Client: How does a small helical protein grip a site where acidic and basic side chains, many on loops, mingle with greasy ones? My target is a carbohydrate-binding domain-containing protein from Victivallales.

Target sequence: MCYIVNRAAQPPDLAGGFDSPGWSAAPAMPIACVRPEGSDHVPEAALKLQYDATGIYGLFQVRDRYVRCVATRWNDPVCCDSCVEFFVQPAGGTGYNNFEINACGTMLAMHVDNSRRDQRGLARARFLTEQEREGIRVFHTMPDSLPEELPGPVEYRVGFFLPFSLFRRTNHAPVPVKGTVWHANAYKCGDQTSHPHWLSWRPVSRLNFHLPDCFGQLIFD

Starting minibinder: RKLSPEEVRQIVAFFLHFFSLRDFLFAMKAKILKETSDPEEVRKRFRELWDMVKEELEKAYEEE

Folding the sequences together gives this model.
Amino acid sequence: MCYIVNRAAQPPDLAGGFDSPGWSAAPAMPIACVRPEGSDHVPEAALKLQYDATGIYGLFQVRDRYVRCVATRWNDPVCCDSCVEFFVQPAGGTGYNNFEINACGTMLAMHVDNSRRDQRGLARARFLTEQEREGIRVFHTMPDSLPEELPGPVEYRVGFFLPFSLFRRTNHAPVPVKGTVWHANAYKCGDQTSHPHWLSWRPVSRLNFHLPDCFGQLIFD
Amino acid sequence: RKLSPEEVRQIVAFFLHFFSLRDFLFAMKAKILKETSDPEEVRKRFRELWDMVKEELEKAYEEE
């Protein structure tokens, strides 16, 4: 299964909606594969991606309930909140990165080097440095945090920009060109909400999002 | 009881490969709730543990 990443003629507005002029032509990536361990709450979630010479633009759109946002610092455990995630393995580089953003715009960003395993079979993971994160932008429609869980329903968007310099510094990956293939998955979760759920674009074989063998293809157009 | 830094480091390494770190975080909250019902104390202890996890993960990466 693949997703075609359109080349944007002009930087799309991260504050735009799925139907706005900057985003309407991008295909939607449904985040609709449901892990059976979850509650009966299954939010509706999708991602749109585009790129230009400088980086990747993403926009999540979610229709949700039981929305939690308590994390407020970089690299807080946002997966405990209502959270959207983009895991990506760039071609020509090492490892993959996970970018996780709660509904209120707080981000966690890590690099996982799955090309080497120690004698116990463990891959290496670390948080991105401030220099590696330089140039990341986030947009969110929800407030910066929520004092208590919202029963909903609520519709929200999370937009992001990831510069290609990030992937050069972190993964040693070249800038993609037309025809380049990267591997990725996208997720929606709410691990410590009152109604936990785990959704993915590509199916995962167990309750674990760190499964690069389950990633789909991103084809840069 | 409080976990030592070494115990946190080994647990994080294990969970990154066999279980999600999320399952570990859920178990940590459940353990704290058995010891206190004060919401402020629960949030304080959970944040302290997460800060230790971040620190120990960085140390484990550097030792490679």
């Amino acid at each position: 299964m693949c997703y075609i990443v359109n080349r944007a003629a002009q930087p799309p507005d991260l504050a735009g909606g799925f139907d706005s002029p900057g985003w309407s032509a991008a295909p939607a990536m449904p985040i609709a594969c449901v892990r059976p361990e979850g509650s009966d709450h299954v939010p509706e979630a999708a991602l749109k991606l585009q790129y230009d010479a400088t980086g990747i633009y993403g926009l999540f759109q979610v229709r949700d309930r039981y929305v939690r946002c308590v994390a407020t610092r970089w690299n807080d455990p946002v997966c405990c909140d209502s959270c959207v995630e983009f895991f990506v393995q760039p071609a020509g580089g090492t490892g993959y990165n996970n970018f996780e953003i709660n509904a209120c715009g707080t981000m966690l960003a890590m690099h996982v080097d799955n090309s080497r395993r120690d004698q116990r079979g463990l891959a290496r993971a670390r948080f991105l440095t401030e220099q590696e994160r330089e140039g990341i932008r986030v947009f969110h429609t929800m407030p910066d945090s929520l004092p208590e869980e919202l029963p909903g329903p609520v519709e929200y968007r999370v937009g992001f920009f990831l510069p290609f310099s990030l992937f050069r510094r972190t993964n040693h990956a070249p800038v993609p060109v037309k025809g380049t293939v990267w591997h990725a998955n996208a997720y929606k979760c709410g691990d410590q909400t009152s109604h936990p759920h785990w959704l993915s674009w590509r199916p995962v074989s167990r309750l674990n999002f760190h499964l690069p063998d389950c990633f789909g293809q991103l084809i840069f157009d | 009881r409080k976990l030592s830094p070494e115990e946190v480091r080994q647990i994080v390494a294990f969970f990154l490969h066999f279980f999600s770190l999320r399952d570990f975080l859920f178990a940590m909250k459940a353990k704290i709730l058995k010891e206190t019902s004060d919401p402020e104390e629960v949030r304080k202890r959970f944040r302290e543990l997460w800060d230790m996890v971040k620190e120990e993960l960085e140390k484990a990466y550097e030792e490679e």

Consultant: It has to cover the greasy surfaces without leaving buried charges unpartnered. All the structures here, and all the verdicts on binding, are computed rather than measured. Each variant is compared with the baseline, the best design up to that point.

Client: Is F18L/R22K/K54R/E64L an upgrade over the starting design?

Consultant: No, a predicted downgrade. The binder's R22 originally forms salt bridges with target E85 and D191, and its K54 lies against target N75 and F127. The variant cannot be placed reliably, so its contacts are unknown and no single mutation can be blamed.

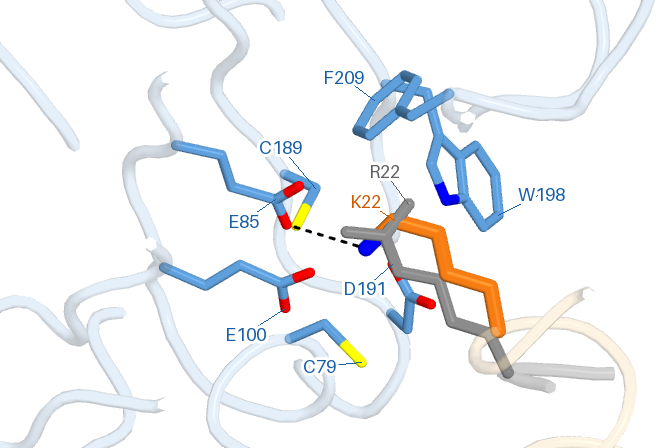
R22K near target E85, D191 and F209, with the old side chain gray, the new one orange and target residues blue. In every panel, a dashed line is a polar contact in that particular model; the text goes by what most predictions agree on, which may be fewer bonds.

Client: Is the F19I/L57M/E64Q variant a weaker or stronger partner for the target?

Consultant: Stronger, the predictions say, and it becomes the baseline. Binder M57 keeps leucine's contact with target F127 and also reaches M110, plausibly because methionine is longer and more flexible. Binder Q64 settles against target R124, which glutamate only grazes, while position 19 makes no lasting contact either way. The credit belongs to the set.

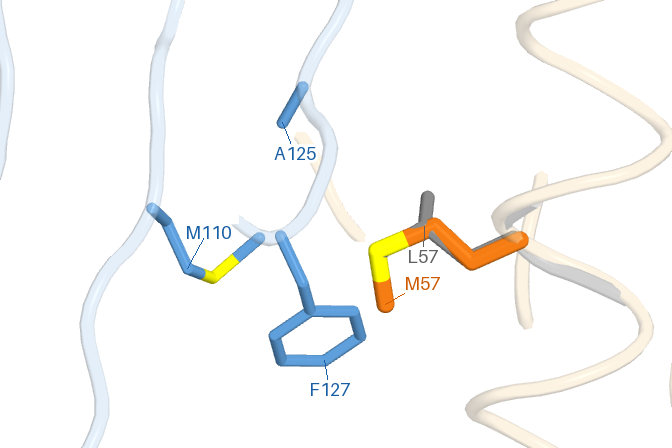
L57M beside target M110, A125 and F127.

Client: Does K29R make the binder weaker?

Consultant: No, predicted binding is about unchanged, so the baseline stays. The binder's lysine hydrogen-bonds to target Q192 but sits near the like charge of R68. Arginine simply rests against Q192, so losing a bond and easing a repulsion may cancel out.

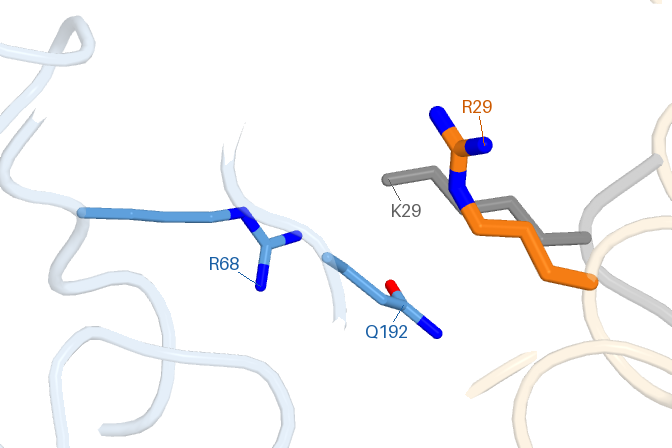
K29R with target R68 and Q192.

Client: Weaker or stronger: the binder with F15Y/F26H/D51N/E58F?

Consultant: Weaker, by prediction. In the baseline, binder F15 touches target M110, F26 lies against target D191 and Q192, and D51 pairs with target R73. Making both rings more polar or neutralizing that aspartate could hurt, but the variant's placement is too uncertain to tell.

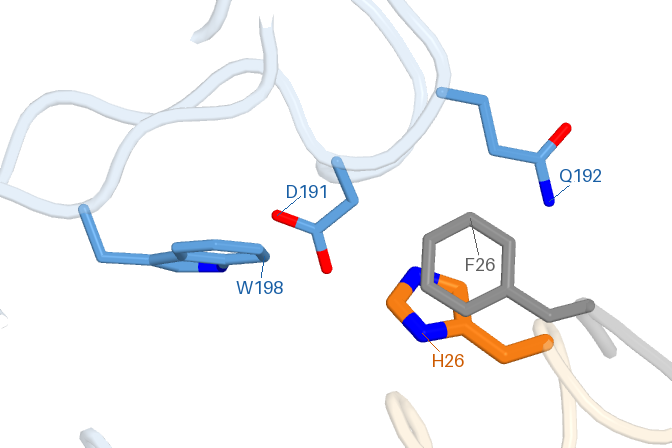
F26H near target D191, Q192 and W198.

Client: Is K29G an upgrade over the baseline?

Consultant: No, it is computed as a downgrade, with no dependable bound structure. Glycine removes the side chain that reaches target Q192 and tends to loosen helices. Since arginine is tolerated, I infer that support for the binder's second helix, or some contact there, matters more than lysine's hydrogen bond.

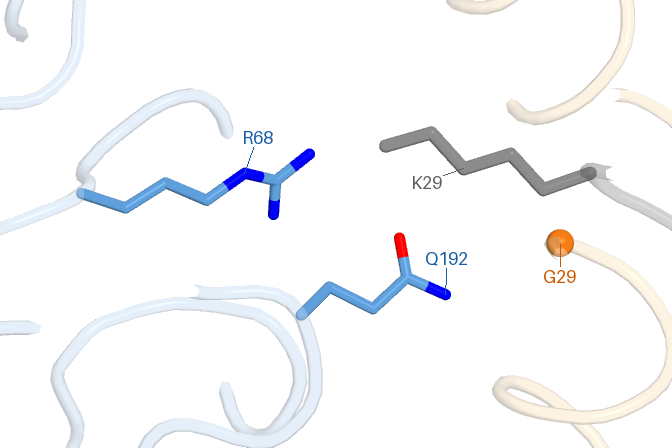
K29G alongside target R68 and Q192.

Client: Is A13M/R47S/Y61M a weaker or stronger partner?

Consultant: Weaker, it appears from the modelling, which leaves its position unresolved. In the baseline, binder A13 brushes target L122, R47 leans on target R73, and Y61 lies along target R124, A125 and R126. Losing that broad ring could be costly, though the mutations cannot be separated.

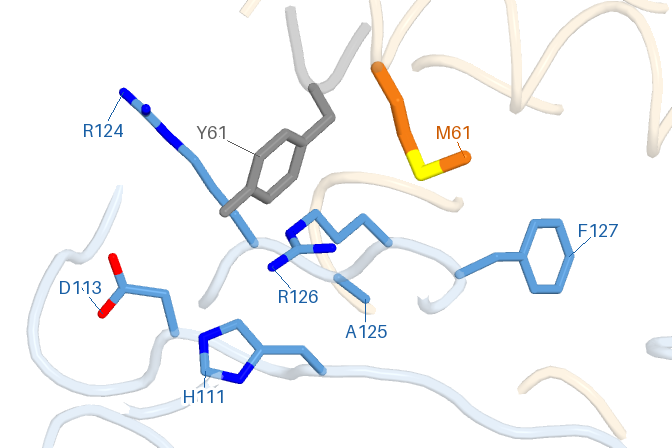
Y61M by target R124, A125 and R126.

Client: Does K29S/R43L/W50V/Q64W weaken binding?

Consultant: Yes, it is predicted to be far weaker, and no clear docking emerges. Binder W50 covers target D76 and P77 and hydrogen-bonds to the backbone of N75, which small, nonpolar valine is ill equipped to replace. That is only a suspicion, since the residues facing target Q192, V70 and R124 change too.

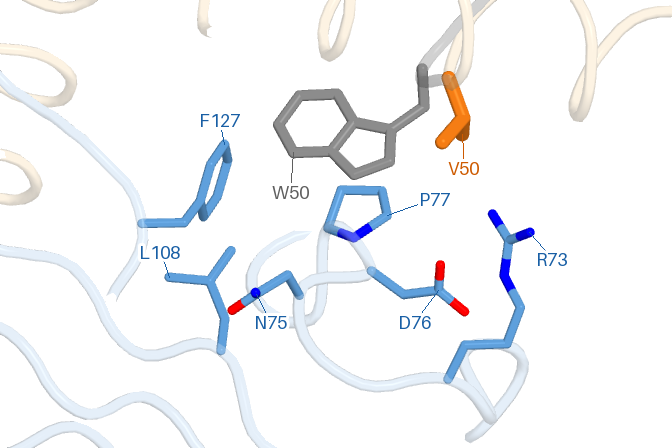
W50V, laid onto the earlier design's pose, near target N75, D76, P77 and F127.

Client: Weaker or stronger with F46N?

Consultant: Weaker, in the model. Binder F46, on the third helix, rests against target C80, and the asparagine variant has no trustworthy placement. A small polar amide is probably a poor substitute for a hydrophobic ring, whether against the target or between the binder's own helices.

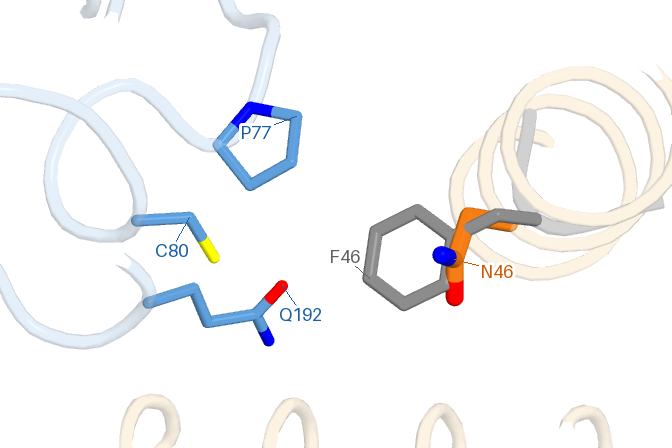
F46N next to target P77, C80 and Q192.

Client: Is L25Y an upgrade?

Consultant: No, a downgrade is expected. Binder L25, on the second helix, only skims target P77 and Q192 in the baseline, and how the variant would sit is unclear. Tyrosine may be too bulky or polar here, but such light contacts do not explain the result.

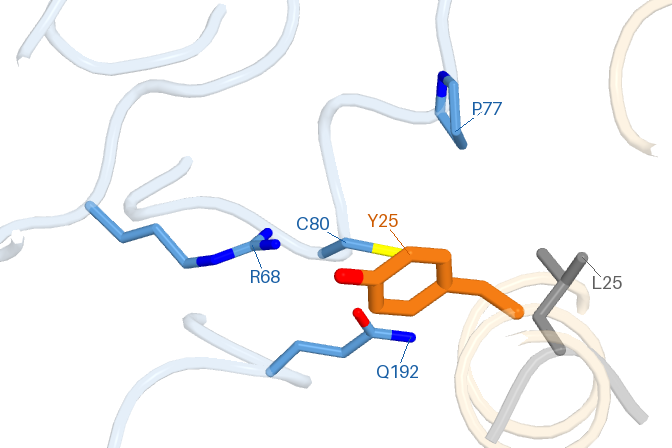
L25Y, overlaid on the earlier design's pose, with target R68, P77, C80 and Q192.

Client: Does R47Y give a weaker or stronger partner?

Consultant: A stronger one, computationally, and this is the new baseline. The binder's arginine presses against target R73, positive beside positive. Tyrosine instead lies over target V70, D76 and P77 and hydrogen-bonds to the backbone of A71. Trading repulsion for a fitted ring apparently outweighs a few contacts lost elsewhere.

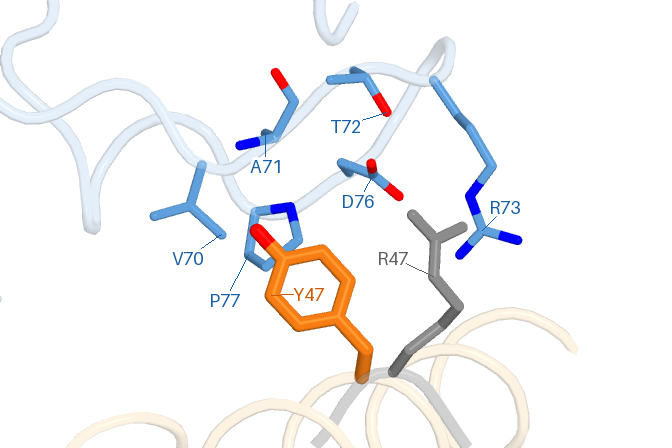
R47Y among target V70, A71, R73, D76 and P77.

Client: Does K54L make it a weaker binder?

Consultant: Yes, far weaker by prediction. Binder K54, on the third helix, lies against target F127, and the leucine variant finds no convincing fit. A greasy residue might seem suited to that ring, but lysine offers an unbranched hydrocarbon stem plus a charged tip, which may better suit the nearby polar loop.

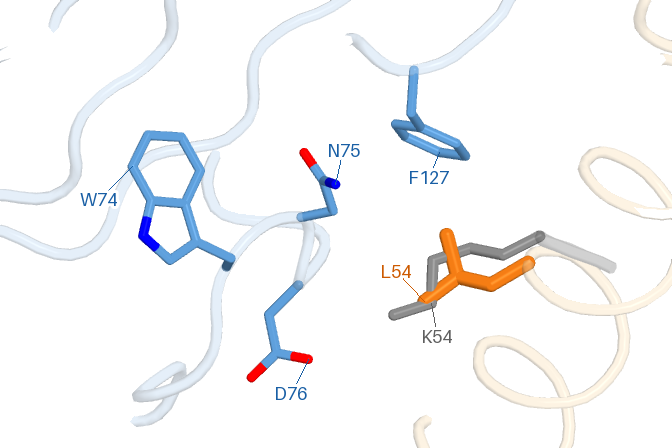
K54L near target N75, D76 and F127.

Client: Weaker or stronger: R22Y/K54M/Y61F/Q64H?

Consultant: Much weaker, according to the calculation, with no reliable geometry. The variant gives up binder R22's salt bridge to target D191 and the charge at binder position 54, and it alters Y61 and Q64, both against target R124. The damage cannot be pinned on any one mutation.

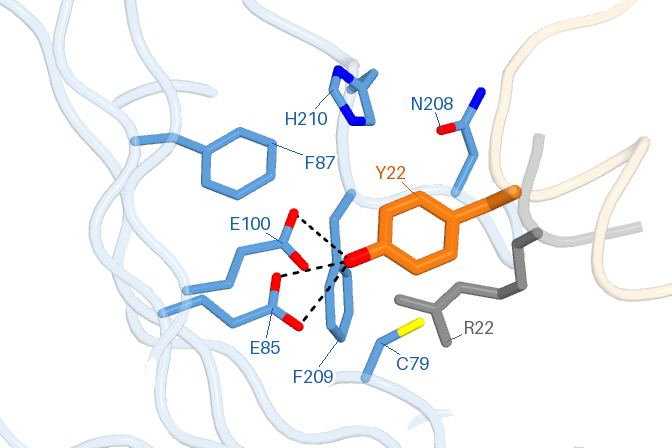
R22Y with target C79, E85 and F209.

Client: Is K54A an upgrade over the baseline?

Consultant: No, a modelled downgrade. Alanine still touches target F127, as lysine does, so that contact alone seems insufficient. Together with the leucine result, this suggests that lysine's reach or charged tip matters.

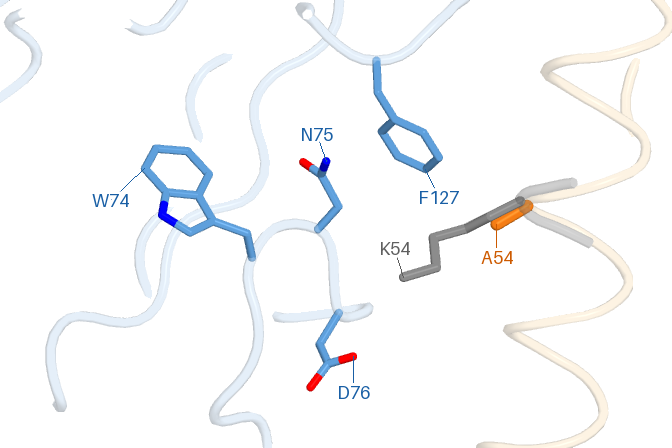
K54A beside target N75, D76 and F127.

Client: Is the A13L variant a weaker or stronger partner?

Consultant: Far stronger, the model indicates, and it becomes the baseline. Binder A13, on the first helix, has no persistent target contact, and leucine only grazes target R120 and L122. Nearby, however, binder L16 now meets target L122 and makes a backbone-to-backbone hydrogen bond with A123, while binder H17 gains a backbone hydrogen bond to target R117. Leucine may help seat the helix against this loop, since its own contacts hardly explain the gain.

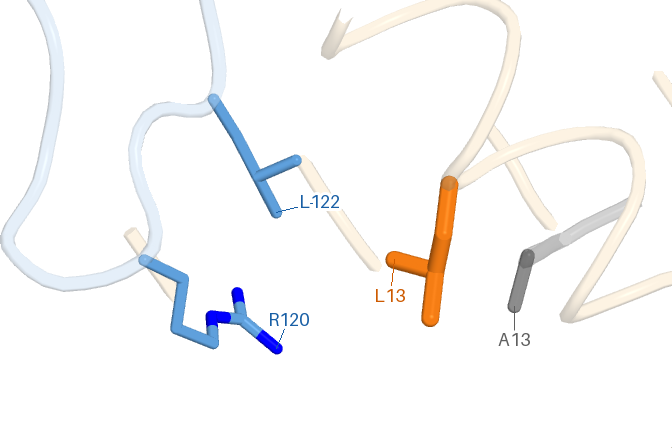
A13L by target R120 and L122.

Client: Does H17R/S20D/F24L/K29R weaken the binder?

Consultant: No, it is predicted to strengthen binding, and all four mutations carry forward. Binder R17 keeps the bond to target R117, adds one to the backbone of R120 and contacts L122. Binder D20 forms a salt bridge with target R206 and rests on N208, which serine only brushes. Binder position 24 stays off the target, and R29 just skims target Q192. The new polar pairings are plausible contributors, though neither is isolated.

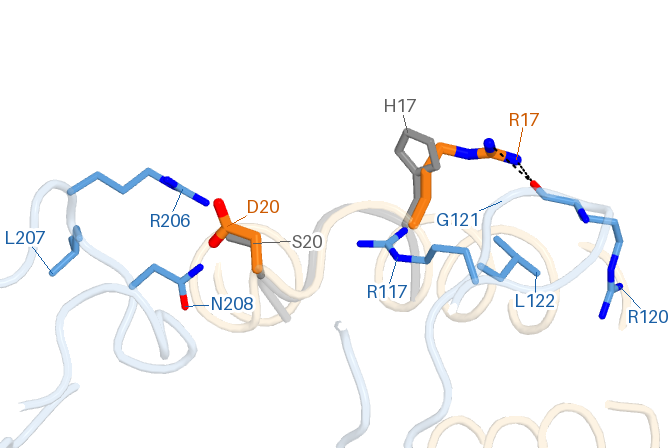
H17R and S20D with target R117, R120, L122, R206 and N208.

Client: Weaker or stronger: the binder with I11L/L21M/R22W/R43V?

Consultant: Stronger, by prediction, so the baseline moves again. Binder W22 gives up arginine's salt bridge to target D191 but spreads across C79, C189, D191, W198, L207 and F209, a mostly hydrophobic pocket that suits a large ring. Binder V43 removes a positive charge near target R68, M21 touches the target only lightly, and L11 makes no steady contact. Tryptophan is the likeliest contributor, but the set is judged together.

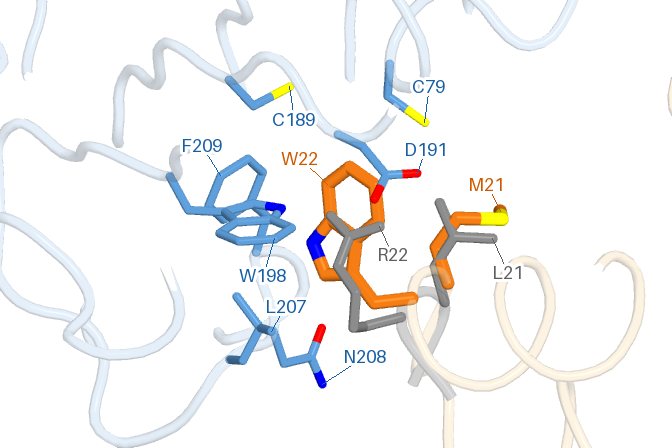
R22W and L21M near target C79, C189, D191, W198, L207 and F209.

Client: Is W50Y an upgrade?

Consultant: No, a large predicted downgrade, without a credible bound arrangement. Binder W50 spans target D76, P77 and F127 while hydrogen-bonding to the backbone of N75. Tyrosine's ring is smaller and its donor sits elsewhere, so it probably cannot do both jobs. The valine-containing variant fits that reading.

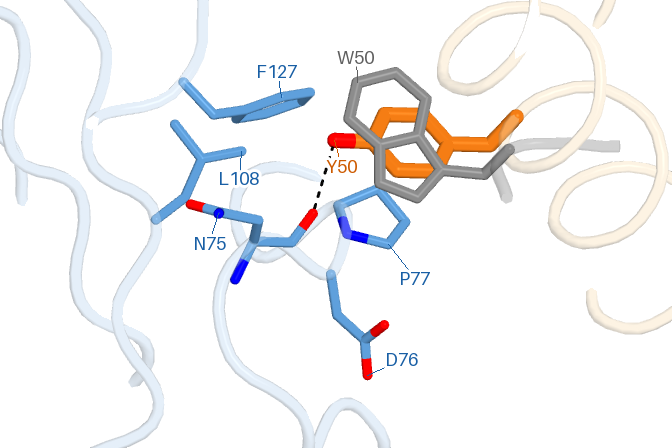
W50Y against target N75, D76, P77 and F127.

Client: Which design comes out best overall?

Consultant: The one combining F19I/L57M/E64Q, R47Y, A13L, H17R/S20D/F24L/K29R and I11L/L21M/R22W/R43V. Its interface is modelled with confidence, and it is predicted to bind far better than the starting design.

Final sequence: RKLSPEEVRQLVLFFLRFIDMWDLLFAMRAKILKETSDPEEVVKRFYELWDMVKEEMEKAYEEQ

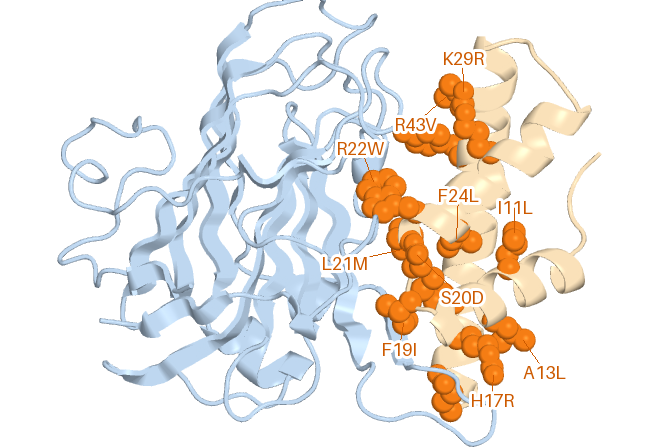
The whole final complex, with the target pale blue, the binder pale orange and side chains that differ from the start as orange spheres.

Client: So what does this target want from a binder?

Consultant: The predictions favor aromatic residues on the binder's third helix, covering the target loop around P77: phenylalanine at 46, tyrosine at 47 and tryptophan at 50, the last two also hydrogen-bonding to target backbone. They favor lysine at 54, which in the final model both touches target F127 and bonds to the backbone of N75. Binder D51 pairs with target R73, while M57, Y61 and Q64 follow the target strand from R124 to F127, though none of these four is tested alone.

On the first helix they favor leucine at 13, with binder L16 and R17 engaging the target loop from R117 to A123. With less certainty, since they arrive in groups, they favor binder I19 and D20 by target N208 and tryptophan at 22 in the pocket lined by target W198 and F209.

They argue against a positive charge at binder position 47 beside target R73, smaller side chains at 50, a small polar one at 46, leucine or alanine at 54, glycine at 29 and tyrosine at 25.